User: The target is a DUF881 domain-containing protein from Actinomycetota.

Target sequence: MYAGLADVTGPGVVVEMRDSLLRRSPTGDPNDLVIHQQDIQAVVNALWAGGAEAMSINGERLTSDSAVRCVGNTLLLHGSVYAPPYRISAIGDPGALSAVLASDPLVERFRVFVEDVHLGFTIRRAGSLTVPAFQGVVTATSARATT

Starting binder: SEIEKLLDIIEEEIDKVENIKENYEDLIDKAISLISKFANIDKETVSNLFSLRYGLVVKEAKKNSDSPEEFRKVLKQIFRLFVPRIDEIKEAEQ

Co-folded model of the target and the binder:
Amino acid sequence: MYAGLADVTGPGVVVEMRDSLLRRSPTGDPNDLVIHQQDIQAVVNALWAGGAEAMSINGERLTSDSAVRCVGNTLLLHGSVYAPPYRISAIGDPGALSAVLASDPLVERFRVFVEDVHLGFTIRRAGSLTVPAFQGVVTATSARATT
Amino acid sequence: SEIEKLLDIIEEEIDKVENIKENYEDLIDKAISLISKFANIDKETVSNLFSLRYGLVVKEAKKNSDSPEEFRKVLKQIFRLFVPRIDEIKEAEQ
Repeated sequence: MYAGLADVTGPGVVVEMRDSLLRRSPTGDPNDLVIHQQDIQAVVNALWAGGAEAMSINGERLTSDSAVRCVGNTLLLHGSVYAPPYRISAIGDPGALSAVLASDPLVERFRVFVEDVHLGFTIRRAGSLTVPAFQGVVTATSARATT
Repeated sequence: SEIEKLLDIIEEEIDKVENIKENYEDLIDKAISLISKFANIDKETVSNLFSLRYGLVVKEAKKNSDSPEEFRKVLKQIFRLFVPRIDEIKEAEQ
């Protein structure tokens, strides 16, 4: 069975993660001004652990075994480049999803940076979300057989 | 809008560069100068913000693009993300 081939609709949460709007880091380290791969991965992993049934980032469907891959500080999904704001939609029980984001140790560590350098981090409950089907290359465009 | 005009200029500059995989660094420097003037933010700050978010992904795209045209597309995507971001930083300071 091909997971992710259909849109999924249901209740859940939307998490938004944004780089700082500061021009200079108050900590002295400019790397603190941006969302990093480990921050995204912590949120995604927490949402899966909280019982998320389907998830997307910026409209790109994730599967539970998809690694969130960044090059430096930039998200690569399905051959496209994404940068903050990252919008993560997760379908599941909004209370359970919110609770896991509130208690996860790696997400809590990220929240310290949110406060220190003014990163954006918001969580919104939604009664109805749609997470789109996987939009990757599953077209018939393939290499021809050499016969 | 002023953002769209700036993006059009940057995208034209991307299209003009021959051997884009070999000459993209001068292009990026020129684009950063244009963005610096647009936002009234010093060039060093704009350059640092660009490198922090996109420095490694540009190198990865250079390495892994199948053609110069694919690399141009990635560069255009990057500036379409970066210019509005710099505009937000400019507006937040006002």

Reply: All structures and binding effects here are computed rather than measured.

User: Would Val57→Tyr with Ile89→Asp strengthen how the binder grips the target?

Reply: No, the predicted grip is far weaker. In the template, the best design so far, Val57 in helix 3 rests on the target's Val71 and Thr74, and Ile89 in helix 4 on its Leu21 and Arg23. The mutant has no reliable placement. Tyrosine may be too bulky, or aspartate too polar beside leucine; the pair cannot tell us which.

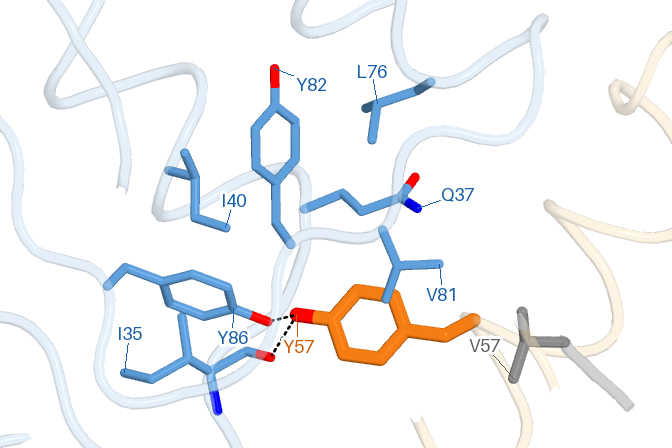
Val57→Tyr, with the old side chain in gray, the new one in orange, and target residues including Ile35, Leu76 and Val81 in blue. The close-ups each come from a single predicted structure, whose polar contacts are dashed; the text follows the consensus of the predictions, so the two can differ.

User: Does the mutant with Gln77→Phe and Arg85→Phe bind more tightly or more loosely than the template?

Reply: Much more loosely, by prediction. Both sit in helix 4, where Gln77 grazes the target's Ser80 and Val81, while Arg85 leans on its Asp19 and hydrogen-bonds to its Ser20 backbone. Phenylalanine's ring cannot make that bond, but with no dependable model of the mutant, either substitution could be responsible.

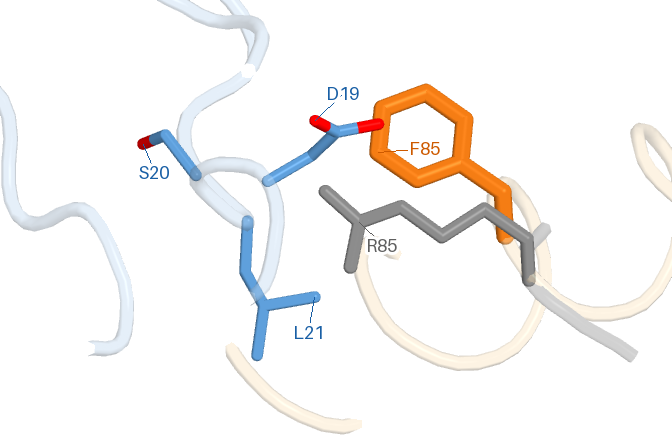
Arg85→Phe beside the target's Asp19, Ser20 and Leu21.

User: Is Arg85→Val alone a gain or a loss for binding?

Reply: A predicted loss, with no convincing bound arrangement. Valine is short and nonpolar, so it probably cannot reach the target's Asp19–Ser20 loop, and its side chain offers the backbone there no hydrogen bond.

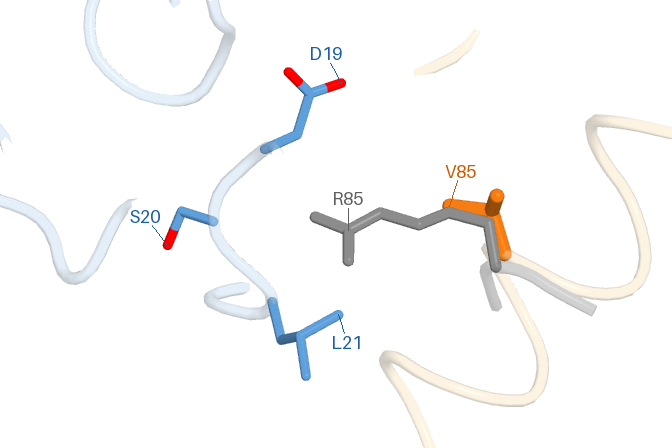
Arg85→Val near the target's Asp19, Ser20 and Leu21.

User: True or false: with Leu81→Met, the binder no longer binds as well as the template.

Reply: False; it is expected to bind about as well. Leu81 in helix 4 lies against the target's Val81, and the flexible methionine extends to Tyr82 and Ala83 too. The binder's Arg53 also meets that Ala83, and its Gln77 bonds to the target's Val81 backbone. The extra contacts bring no clear benefit, so leucine stays.

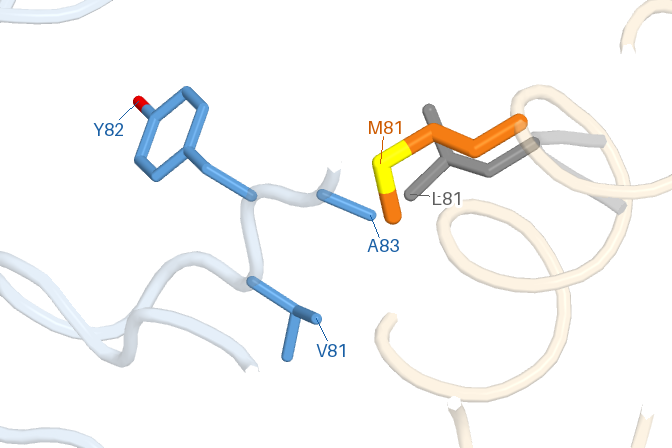
Leu81→Met beside the target's Val81, Tyr82 and Ala83.

User: Would Ile89→Val strengthen the grip?

Reply: Yes, it strengthens predicted binding, and this mutant becomes the template. Isoleucine touches the target's Leu21 and Arg23, whereas valine keeps only Arg23. Elsewhere, the binder's Gln77 gains a hydrogen bond to the target's Val81 backbone, and Arg85 stops leaning on the target's Asp19. The smaller hydrophobic side chain may let helix 4 settle better, though the contacts alone do not explain the gain.

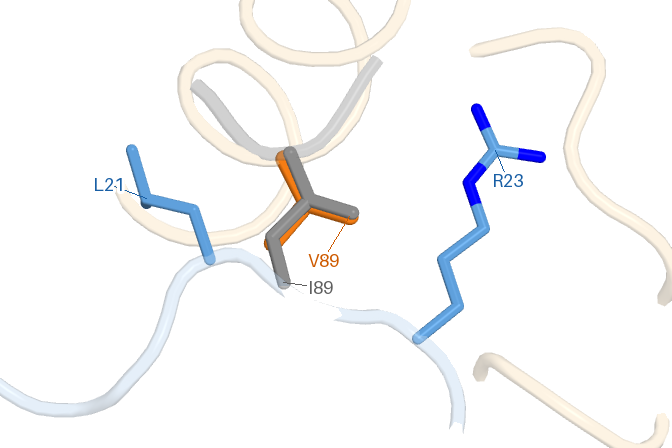
Ile89→Val beside the target's Leu21 and Arg23.

User: Does the binder's Val74→Leu make binding tighter or looser?

Reply: Neither; the prediction is about the same. This helix 4 valine only brushes the target's Val81, and leucine brushes Gly79 as well. The binder's Arg53 adds a hydrogen bond to the target's Thr74. Position 74 of the binder seems too peripheral for a slightly larger side chain to matter, and valine stays.

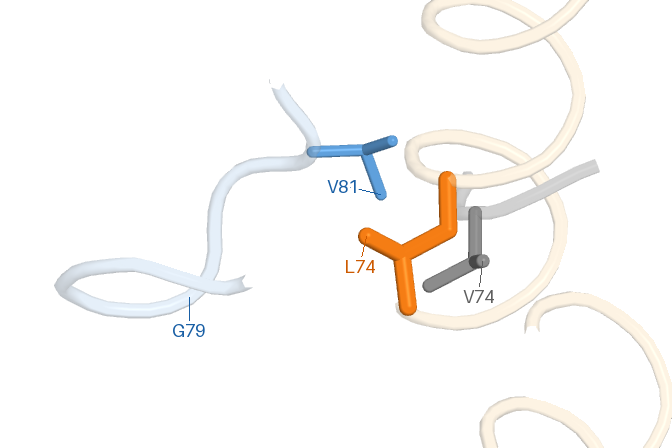
Val74→Leu near the target's Gly79 and Val81.

User: Is Leu81→Ala a gain or a loss?

Reply: A loss, as modelled. In the current template, leucine covers the target's Val81 and Tyr82, while alanine hardly reaches Ala83. The binder's Gln77 also loses its bond to the target's backbone. New contacts from the binder's Leu56 and Arg85, to the target's Val71 and Asp19 respectively, do not compensate. Since methionine is tolerated, this patch probably needs a sizeable hydrophobic side chain.

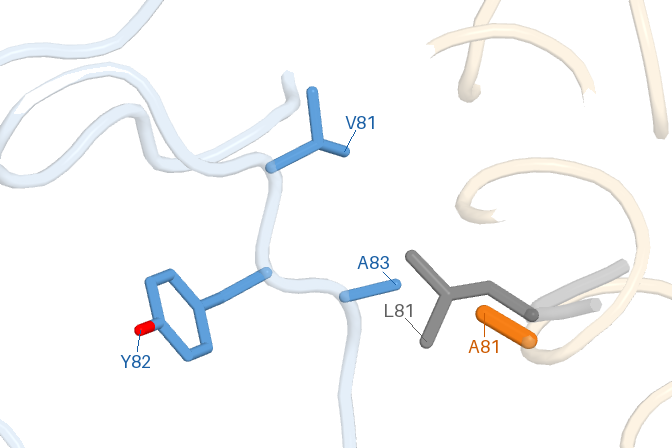
Leu81→Ala beside the target's Val81, Tyr82 and Ala83.

User: True or false: with Asp42→Glu, the binder holds the target less well.

Reply: False; computed binding is roughly unchanged. Neither acid at this loop position keeps a lasting contact with the target, and the charge is the same. The binder's Arg53 loses its hydrogen bond to the target's Ile35 backbone at no evident cost. The template keeps aspartate.

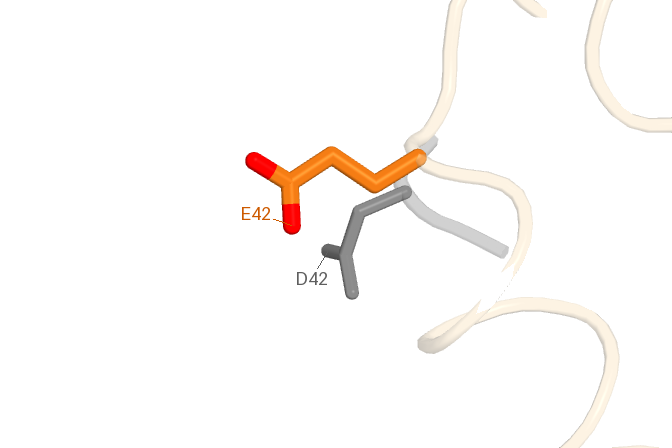
Asp42→Glu, with no target residue close enough to be drawn.

User: Would Val57→Ala with Glu88→Tyr strengthen the grip?

Reply: No, it is predicted to weaken the grip greatly, and the mutant cannot be positioned with confidence. Alanine would remove much of the surface that Val57 presents to the target's Val71 and Thr74. Tyrosine would give up the salt bridge from Glu88, in helix 4, to the target's Arg18. Either loss could contribute.

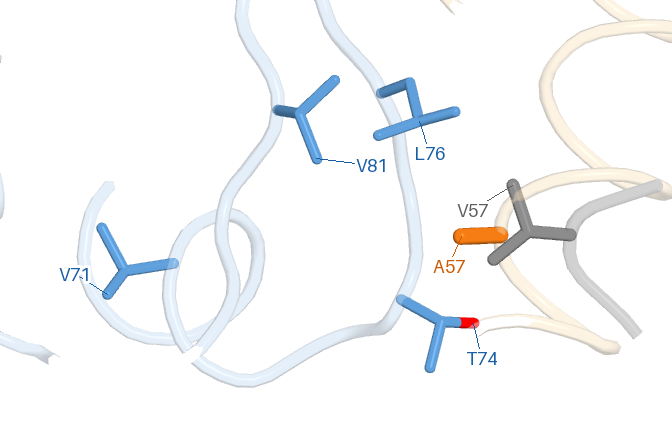
Val57→Ala near the target's Val71, Thr74, Leu76 and Val81.

User: Does the Leu52→Ala mutant bind more tightly or more loosely?

Reply: Far more tightly, by prediction, so it is the new template. Leu52 in helix 3 presses on the target's Pro30, Asn31 and Val34; alanine keeps only Pro30. The binder's Asn48 now meets that proline too, while its Asp42 forms a salt bridge and its Thr45 a hydrogen bond with the target's Arg24.

The binder's Leu81 loses touch with the target's Tyr82, and the Glu88 salt bridge disappears. The likely explanation is that leucine props helix 3 away from the target, and alanine lets neighbouring residues close in.

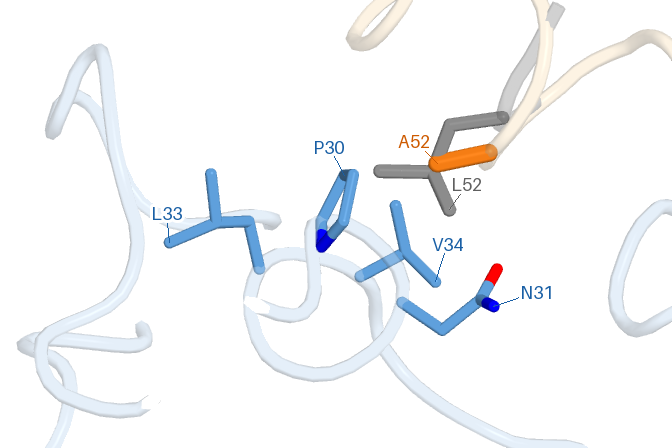
Leu52→Ala beside the target's Pro30, Asn31, Leu33 and Val34.

User: Is Leu49→Lys a gain or a loss?

Reply: A large predicted loss, leaving no trustworthy model of the complex. Leu49 in helix 3 makes only glancing contact with the target's Leu22, Arg23 and Leu33. Lysine would put a positive charge beside leucines and an arginine, plausibly an unfavorable setting. Even a lightly touching position can be selective about chemistry.

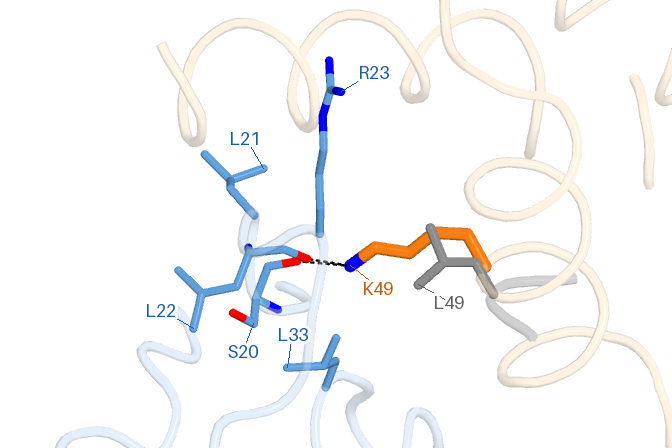
Leu49→Lys near the target's Leu22, Arg23 and Leu33.

User: True or false: with Glu60→Ala and Val89→His, the binder no longer matches the template's binding.

Reply: True, it is expected to bind far less well. Glu60 in helix 3 rests on the target's Val71, a contact alanine loses. Val89 lies against the target's Leu21 and Arg23 in this template. Histidine still touches Leu21, hydrogen-bonds to the backbone of Leu21 and Leu22, and bonds to Arg23 through its own backbone.

Meanwhile, the binder's Arg85 loses its bonds to the backbone of the target's Asp19 and Ser20. Histidine may disturb the fit against this loop, but the loss at position 60 could matter as well.

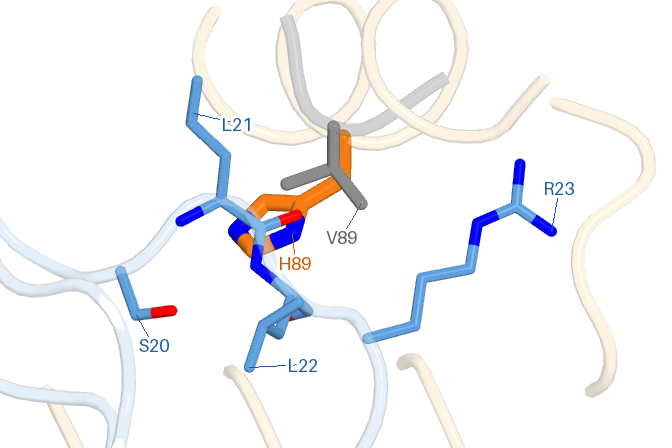
Val89→His beside the target's Ser20, Leu21, Leu22 and Arg23.

User: Would Thr45→Ile with Arg85→Tyr strengthen the grip?

Reply: Yes, modelled binding improves, and both substitutions enter the template. Thr45 in helix 3 touches the target's Arg23 and hydrogen-bonds to Arg24; isoleucine lies against both, presumably along their carbon chains. Arg85 contacts the target's Asp19 and bonds to the backbone there and at Ser20. Tyrosine keeps the Ser20 bond and trades Asp19 for contact with Leu21.

The binder's Glu88 regains its salt bridge to the target's Arg18, while Asp42 loses its own to Arg24. Tyrosine offers reach and a hydrogen-bond donor, as arginine does, whereas valine and phenylalanine have no side-chain donor. That may be why it fits, but neither substitution can be credited alone.

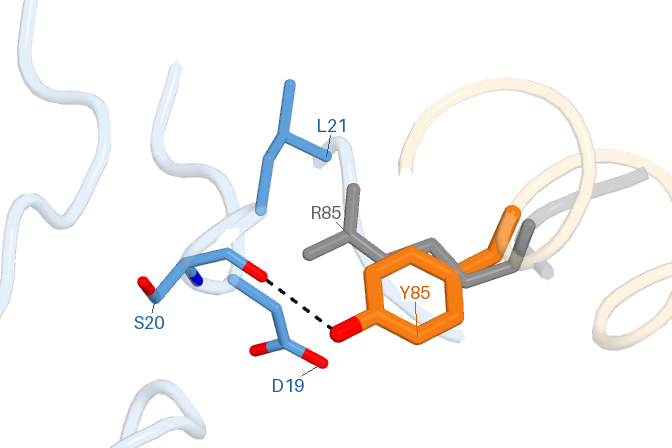
Arg85→Tyr beside the target's Asp19, Ser20 and Leu21.

User: Does Ile3→Leu make binding tighter or looser?

Reply: Neither; predicted binding stays about level. Position 3 is in helix 1, where neither side chain steadily touches the target, so a swap between similar hydrophobic residues probably changes little. Isoleucine stays.

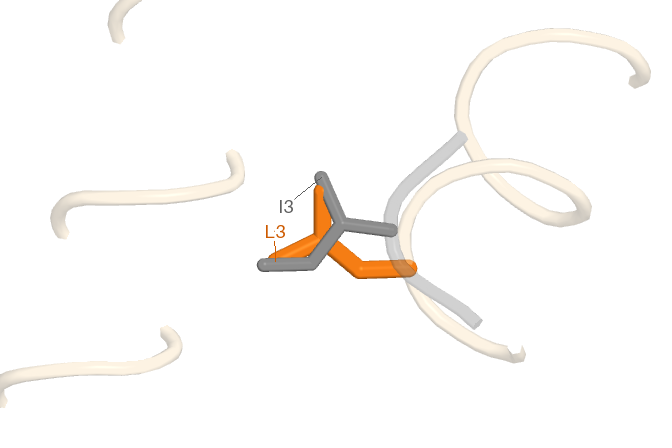
Ile3→Leu, with no target residue near enough to be shown.

User: Is Asn40→Gly a gain or a loss?

Reply: Seemingly a wash in the predictions. Asparagine and glycine both just skim the target's Arg23 from this binder loop, suggesting that the side chain contributes little. The template keeps asparagine.

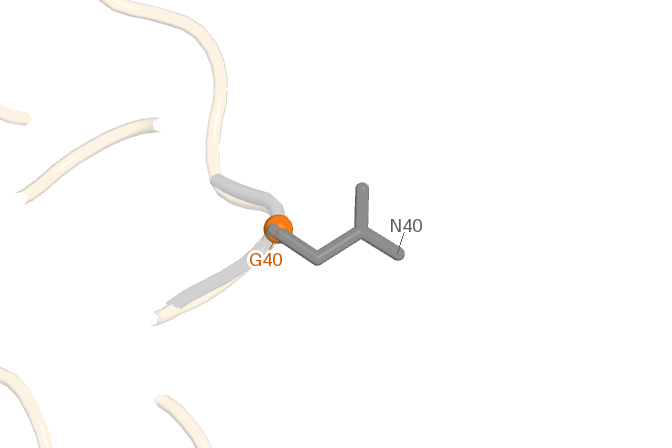
Asn40→Gly, with no target residue within drawing range.

User: Which design is best overall?

Reply: The one carrying Thr45→Ile, Leu52→Ala, Arg85→Tyr and Ile89→Val. Its interface is confidently modelled, and it is predicted to bind far better than the starting binder.

Final binder: SEIEKLLDIIEEEIDKVENIKENYEDLIDKAISLISKFANIDKEIVSNLFSARYGLVVKEAKKNSDSPEEFRKVLKQIFRLFVPYIDEVKEAEQ

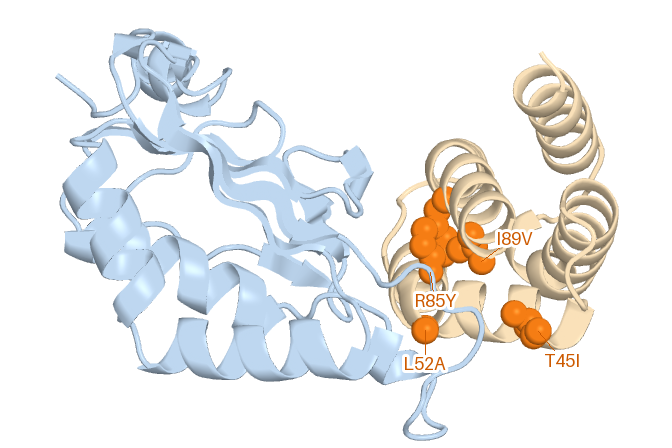
The whole final complex, with the target in pale blue, the binder in pale orange, and side chains that differ from the start as orange spheres.

User: What does this target want from a binder?

Reply: The predictions favor an interface carried by helices 3 and 4. In helix 3, the binder's Arg53, never substituted, forms a salt bridge with the target's Asp19 and hydrogen-bonds to its Ile35, Asn73, Thr74 and Tyr86. The binder's Leu56, Val57 and Glu60 cover the target's Val71, Gly72 and Thr74. Position 52 is best kept small against the target's Pro30, and position 49 does better with leucine than lysine.

In helix 4, the predictions favor leucine or methionine at 81, a compact valine at 89, and a long hydrogen-bond donor at 85 facing the target's Ser20. Tyrosine there, paired with isoleucine at 45, gives the best result. Glu88 complements the target's Arg18.

They disfavor bulk at 52, positive charge at 49, alanine at 81 and valine at 85. Replacing Val57, or putting aspartate or histidine at 89, also looks risky, though that evidence comes only from paired substitutions. Throughout, predicted binding seems to depend more on fit than on added contacts.